# Tuning an antibody Fv against a DUF2513 protein

The starting design was an antibody Fv modelled against a DUF2513 domain-containing protein from Rhodobacterales. It sat across a helix near the target's C-terminus and the loop that follows, with one edge reaching a neighbouring helix.

Target sequence: MNRDLERIRSILLECEASSEERFEPSSARFSDFDRYQIKLMAQAGLLMFPTVKVRPDAGHLERGLARWLEQPFSITWAGHDYLDAVRDQGVWDKTKSAVAETGGSASLEIVKALALGFLKKKISQHTGIEL

Starting design: VH: QVQLVQSGAEVKKPGSSVKVSCKASGGIFPTALIHWVRQAPGQGLEWMGIIEIRLRKAYYNQRFKGRVTITADESTSTAYMELSSLRSEDTAVYYCARNDISSDIVGAIPVWGQGTLVTVSS VL: DIVMTQTPLSLSVTPGQPASISCRSSQSLVDSEGRNTLHWYLQKPGQSPQLLIYEGSNRFSGVPDRFSGSGSGTDFTLKISRVEAEDVGVYYCMQIHTSPVTFGQGTKLEIK

The two are predicted to dock like this:
Amino acid sequence: MNRDLERIRSILLECEASSEERFEPSSARFSDFDRYQIKLMAQAGLLMFPTVKVRPDAGHLERGLARWLEQPFSITWAGHDYLDAVRDQGVWDKTKSAVAETGGSASLEIVKALALGFLKKKISQHTGIEL
Amino acid sequence: QVQLVQSGAEVKKPGSSVKVSCKASGGIFPTALIHWVRQAPGQGLEWMGIIEIRLRKAYYNQRFKGRVTITADESTSTAYMELSSLRSEDTAVYYCARNDISSDIVGAIPVWGQGTLVTVSS
Amino acid sequence: DIVMTQTPLSLSVTPGQPASISCRSSQSLVDSEGRNTLHWYLQKPGQSPQLLIYEGSNRFSGVPDRFSGSGSGTDFTLKISRVEAEDVGVYYCMQIHTSPVTFGQGTKLEIK
Repeated sequence: MNRDLERIRSILLECEASSEERFEPSSARFSDFDRYQIKLMAQAGLLMFPTVKVRPDAGHLERGLARWLEQPFSITWAGHDYLDAVRDQGVWDKTKSAVAETGGSASLEIVKALALGFLKKKISQHTGIEL
Repeated sequence: QVQLVQSGAEVKKPGSSVKVSCKASGGIFPTALIHWVRQAPGQGLEWMGIIEIRLRKAYYNQRFKGRVTITADESTSTAYMELSSLRSEDTAVYYCARNDISSDIVGAIPVWGQGTLVTVSS
Repeated sequence: DIVMTQTPLSLSVTPGQPASISCRSSQSLVDSEGRNTLHWYLQKPGQSPQLLIYEGSNRFSGVPDRFSGSGSGTDFTLKISRVEAEDVGVYYCMQIHTSPVTFGQGTKLEIK
């Protein structure tokens, strides 16, 4: 398993910076490693493919991946929420350090929660507001 | 270069509302912290509130809570401050002012709009 | 609310002479990172406030080096080593340590 939280964040940032709403997984901008991250992001609900359904059996998941490479994806509401939490580089650096301190792995929900905590602290420092 | 351009001067009657706009240019709007500060004629500066654009969360000076609403529109990079139930003592110049959450300058507010005169007279 | 007290409220200065403005807060402005959350602004006649000094002692970009800030905790000072005609206006200290943001009353600087 090669889930890469750094690359997941950078793919989301690249997509957000584009004027397009839909992105081709087969685009030359994405490597095979990137397409694996895109698959994982879709399974986690950060991305959606409008014509692909994911079923729990393993054979169906592999067929679903092939179809995802044929379809454009878009960022979901949950994907934008995740990116909002991890976008700031200073917040992201602290989040990575906290994940490393707890064994170097964490779920996306835990990563998001850590990032939101650091983001709220940073906002409090700029504003004097207790969050 | 980041700039803030505010809407023009307004003359209002007591009991009405005013909505002042503040258009940001030259920066990344979602990282903005937009403050509103007023200055009555010949008086000092009075902080009214702030909006954090990314979280869409506004916070108010307690003395204005209930009369002030601060909002933003990301599609136009514009923040708004609405003051309701206007009184003659609300006659002031209203400033929007900006720092960014990503800034190395913590807390200071380096960018100010040109100000909007609101006159409340019967 | 944190009360910010400036002294003097008015200064009349001969060009080329120094000026000094004091700002005192009702409680410490040092944050959890050790920063002095006190900032100085100049409002020239008919203009918006402009940032001069941030975090007690750091000059903002483009501010001449005749301006300096010092102090820590509750007592802060803005100094102008040689006052020039363009320094006329009202000087404000501002705290953003604790919401709501508060300003000093202002110190009006005039040329004799």

All structures and binding effects described here came from computation, not from measurement. Numbering is sequential along each chain, and antibody residues are labelled heavy or light.

At the start, heavy Leu33 and light Ile96 lay against target His126 and Thr127, flanked by heavy Ile50 and Val106. Heavy Glu52, Leu55 and Ile101 gathered around target Ile123, while heavy Arg54 reached target Asp84. Along the terminal loop, heavy Tyr59 covered target Ile129 and Leu131, and light Ser99 shared a backbone hydrogen bond with target Gly128. Each variant was compared with its parent, the best design up to that point.

## CDR-H2 and the target helices

Under the heavy Arg54→Val variant, interaction with the target was predicted to be favoured. The arginine had rested on target Asp84, but its positive charge lay close to that of target Arg87. Valine met target Leu119 instead. Nearby, heavy Arg56 gained a salt bridge with target Asp84, while light Glu33 lost its hydrogen bond to target Gln125. Relief of charge repulsion and a new nonpolar contact plausibly explained the gain, and this variant became the parent.

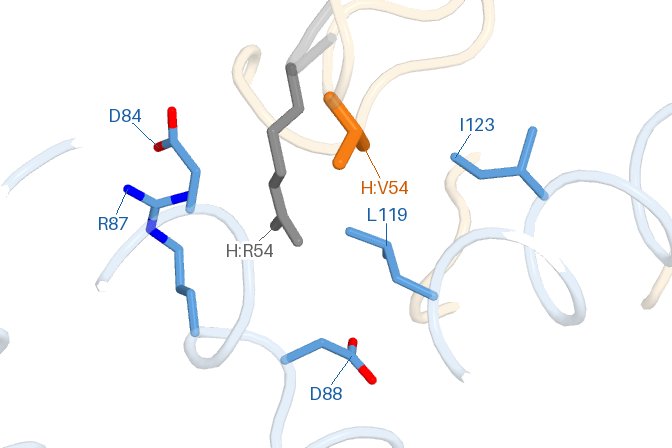
Heavy Arg54→Val, with the old side chain in gray, the new one in orange, and target residues including Asp84, Arg87 and Leu119 in blue. Each close-up shows one of several predicted models, with close polar atoms joined by dashes; the text goes by what most predictions agree on, which may be fewer bonds.

Heavy Glu52→Ile strengthened predicted binding. Both side chains touched target Ile123, but a carboxylate gives up favourable contacts with water when it sits against a hydrocarbon, so isoleucine was probably the better partner. The surroundings also shifted: heavy Leu55 exchanged target Lys120 for Leu131, heavy Arg56 gained a salt bridge with target Asp81, and heavy Ile101 reached target Leu119. The change was carried forward.

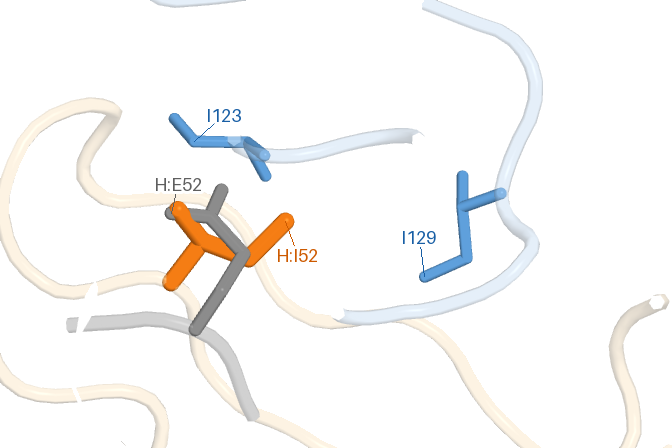
Heavy Glu52→Ile beside target Ile123 and Ile129.

## The light-chain edge

Light His97→Glu probably made no difference to binding, according to the prediction. Histidine and glutamate alike only grazed target Gly128 from this CDR-L3 position, so the new charge had no evident partner. The parent was kept.

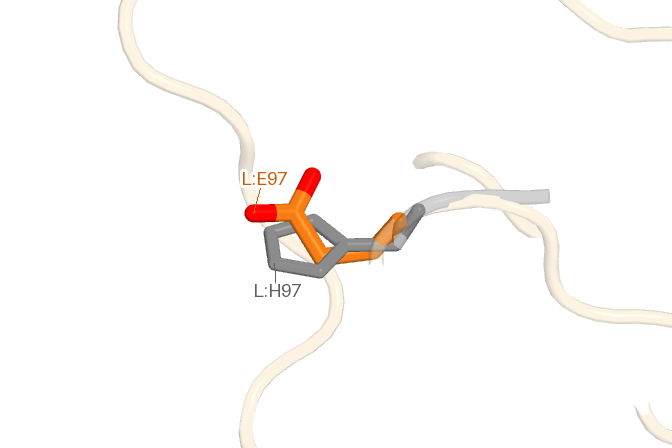
Light His97→Glu, with no target residue close enough to be drawn.

With light His97→Leu, the modelled interaction was essentially unaffected. Leucine remained at the fringe of target Gly128, and light Ser99 lost its contact with target Ile129. A hydrophobic side chain apparently found little to bury here, and histidine stayed.

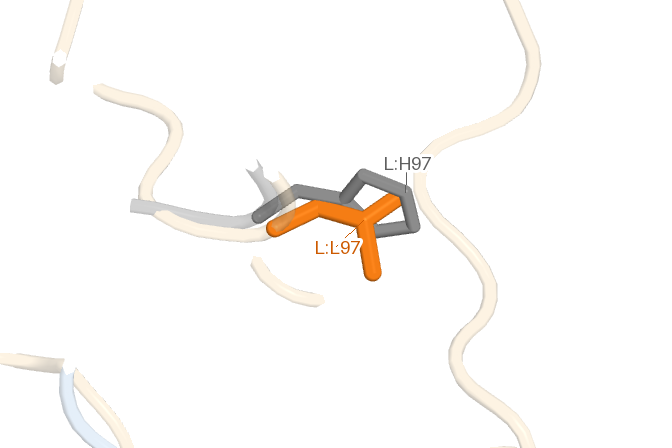
Light His97→Leu, with no target residue within drawing range.

Light Glu33→Leu left predicted binding about the same. This CDR-L1 glutamate had already lost its hydrogen bond to target Gln125 and only brushed that residue, as did leucine. There seemed little to lose or gain, and the change was not retained.

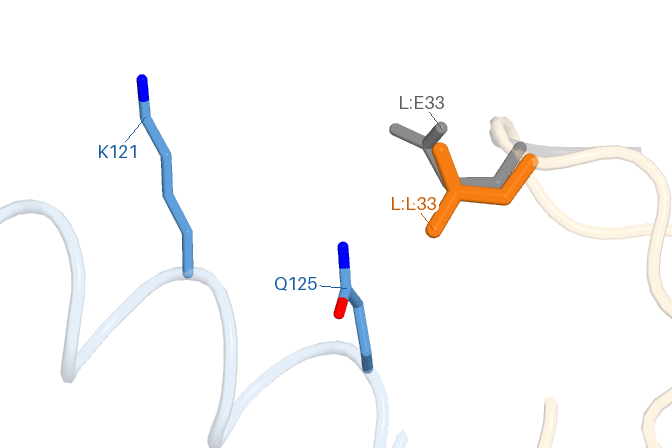
Light Glu33→Leu near target Lys121 and Gln125.

## The CDR3 loops and CDR-H1

Heavy Ile101→Tyr probably improved binding, as modelled. Isoleucine had contacted target Leu119, Lys122 and Ile123, with backbone hydrogen bonds to Lys122 and His126. Tyrosine gave up both interactions with target Lys122, kept the others, and added packing against target His126. Its broad aromatic ring may have fitted this face of the helix better than a branched aliphatic chain. This variant became the new parent.

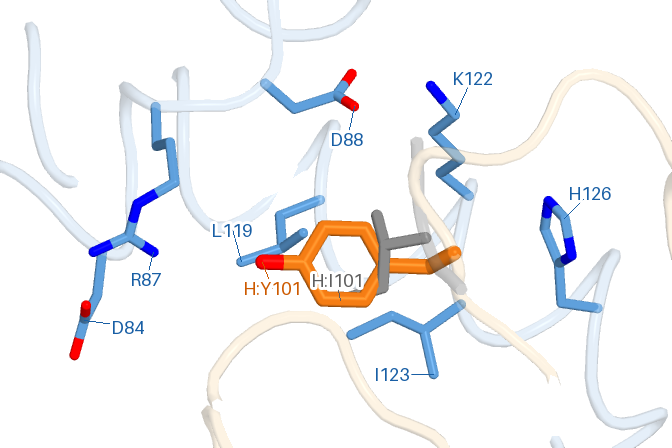
Heavy Ile101→Tyr among target residues including Leu119, Lys122, Ile123 and His126.

Under the light Thr98→Gly variant, the interaction was predicted to be largely unaffected. Either residue made only marginal contact with target Gly128, suggesting that the threonine side chain contributed little. Light Ser99 lost its packing with target Ile129 at no clear cost. The parent was retained.

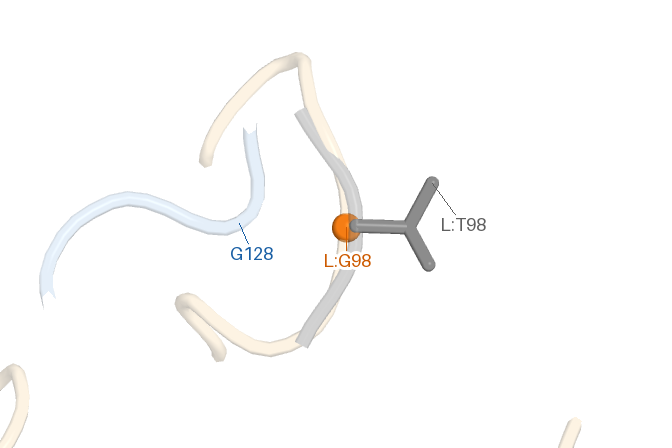
Light Thr98→Gly near target Gly128.

Heavy Pro30→Tyr weakened predicted binding. Proline had scarcely reached target Asp84 and Arg87, whereas tyrosine lay against both and hydrogen-bonded to Asp84. Heavy Tyr101 also gained a contact with target Asp88. However, heavy Val54 lost the contact it had by then with target Asp84, and heavy Arg56 lost its salt bridge to target Asp81. The bulky ring may have displaced CDR-H2, or CDR-H1 may have needed proline's rigidity. New contacts did not add up to a better interface, and proline stayed.

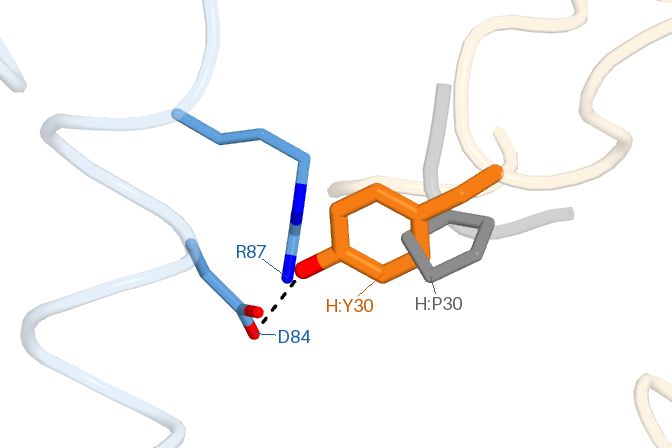
Heavy Pro30→Tyr beside target Asp84 and Arg87.

Heavy Val106→Leu made no appreciable difference to computed binding. Valine had touched target Gln125 and His126. Leucine kept only the histidine contact, while light Glu33 regained its hydrogen bond to target Gln125. The loss and gain may have offset each other, and valine was kept.

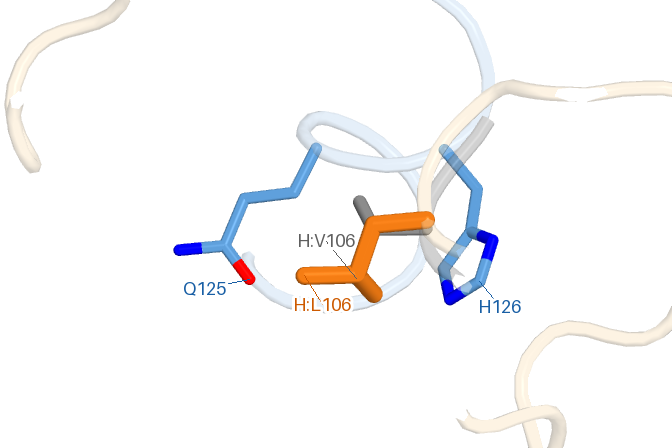
Heavy Val106→Leu beside target Gln125 and His126.

Under the heavy Leu33→Lys variant, interaction with the target was predicted to be strongly disfavoured. Leucine had nestled against target His126 and Thr127. Lysine still touched the threonine and hydrogen-bonded to the histidine, but several neighbours let go: heavy Ile50 lost target Thr127, heavy Val106 lost target Gln125, and the backbone hydrogen bond of heavy Tyr101 moved from target His126 to Lys122. Placing a charge in this closely packed region probably cost far more than a hydrogen bond could repay. The change was rejected.

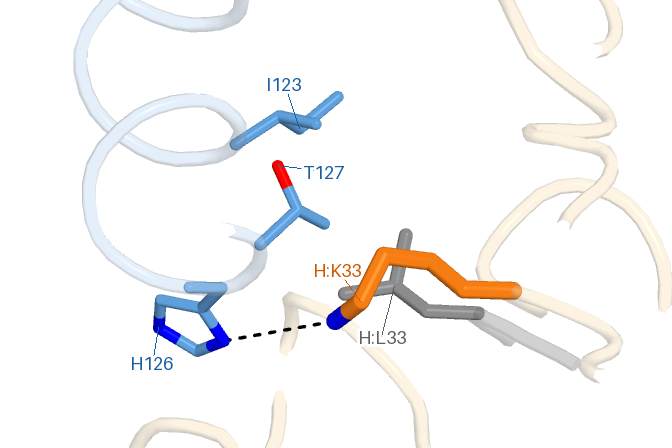
Heavy Leu33→Lys with target Ile123, His126 and Thr127.

## Around the rim

Heavy Arg56→Ser left predicted binding essentially unchanged. The salt bridge to target Asp81 disappeared, and serine made no lasting contact with the target. Meanwhile, heavy Ile52 replaced heavy Leu55 against target Leu131. Exposed salt bridges often contribute little because water competes for both charges, which may have been the case here. Arginine remained in the parent.

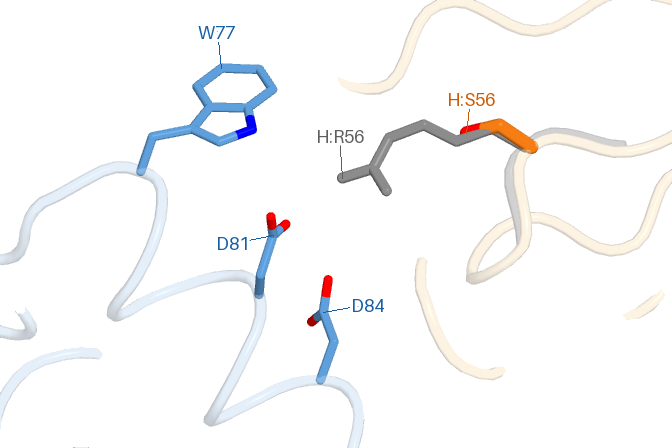
Heavy Arg56→Ser near target Trp77, Asp81 and Asp84.

Light His97→Ser probably had no effect on modelled binding. Like histidine, serine only skimmed target Gly128. Heavy Ile52 gained a contact with target Leu131, and light Ile96 lost one with target His126. Acidic, hydrophobic and small polar replacements had all fared alike, consistent with a side chain that lay mostly outside the interface. The parent was kept.

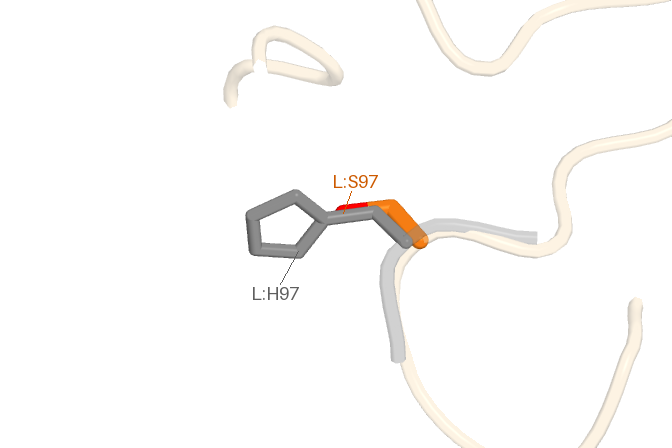
Light His97→Ser, with no target residue near enough to appear.

With light Arg35→Gly, the interaction was computed to be about as favourable as before. Arginine had made only glancing contact with target Gln125, and glycine made none that persisted, so little was apparently lost. Heavy Asn99 gained a hydrogen bond to target His126 without a clear benefit. The change was not carried forward.

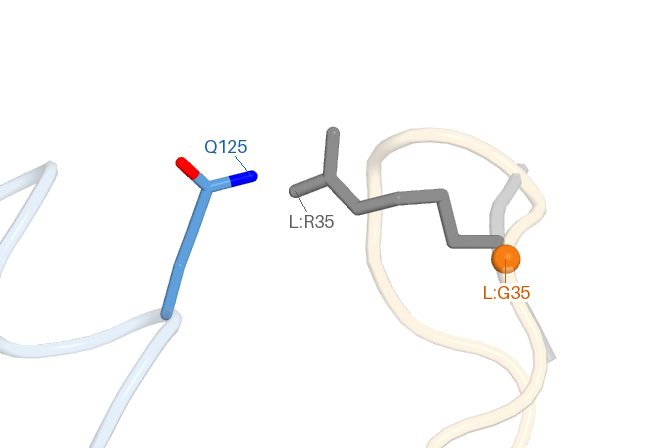
Light Arg35→Gly near target Gln125.

## CDR-H2 and the terminal loop

Heavy Ile52→Leu left predicted binding at the parent's level. Leucine preserved the contact with target Ile123 and extended to target Leu131, but heavy Leu55 lost that same residue and heavy Leu33 lost target Thr127. The similar outcome for the two isomers suggested that nonpolar character mattered more here than exact branching. Isoleucine stayed.

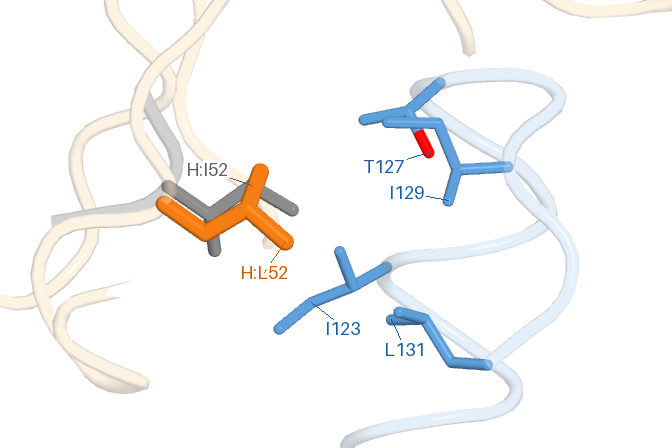
Heavy Ile52→Leu among target Ile123, Thr127, Ile129 and Leu131.

Heavy Tyr59→Leu was predicted to make little or no difference to binding. Tyrosine had spanned target Ile129 and Leu131, while the smaller leucine reached only Ile129. Heavy Ile52 picked up target Leu131, perhaps compensating for the missing ring. The parent was retained.

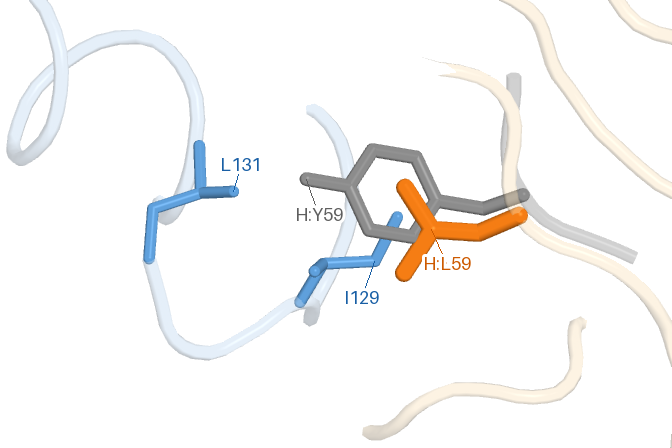
Heavy Tyr59→Leu beside target Ile129 and Leu131.

## The interface as a whole

The best design overall carried heavy Glu52→Ile + Arg54→Val + Ile101→Tyr. Its predicted binding was far better than that of the starting design, and its interface was modelled with confidence.

Final design: VH: QVQLVQSGAEVKKPGSSVKVSCKASGGIFPTALIHWVRQAPGQGLEWMGIIIIVLRKAYYNQRFKGRVTITADESTSTAYMELSSLRSEDTAVYYCARNDYSSDIVGAIPVWGQGTLVTVSS VL: DIVMTQTPLSLSVTPGQPASISCRSSQSLVDSEGRNTLHWYLQKPGQSPQLLIYEGSNRFSGVPDRFSGSGSGTDFTLKISRVEAEDVGVYYCMQIHTSPVTFGQGTKLEIK

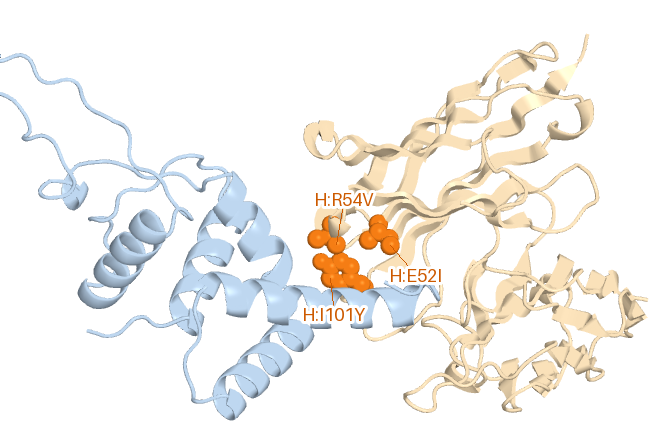
The whole final complex, with the target in pale blue, the antibody in pale orange, and side chains that differ from the start as orange spheres.

The predictions favoured a largely nonpolar surface over target Leu119, Ile123, His126 and Thr127. That meant leucine at heavy 33, isoleucine or leucine at heavy 52, a small uncharged valine at heavy 54, and tyrosine at heavy 101. Heavy Ile50, heavy Leu55, light Ile96 and the backbone bond from light Ser99 to target Gly128 supported this patch, although those positions were never varied. Heavy 59 accepted tyrosine or leucine against the terminal loop, and heavy 106 accepted valine or leucine beside target His126. At the rim, heavy 56 and light 33, 35, 97 and 98 were indifferent to the changes tried.

The predictions argued against a negative charge facing target Ile123 at heavy 52, a positive charge near target Arg87 at heavy 54, and a bulky tyrosine in place of heavy Pro30. Above all, they favoured keeping heavy 33 hydrophobic where it met target His126 and Thr127, even when a charged replacement offered a new hydrogen bond.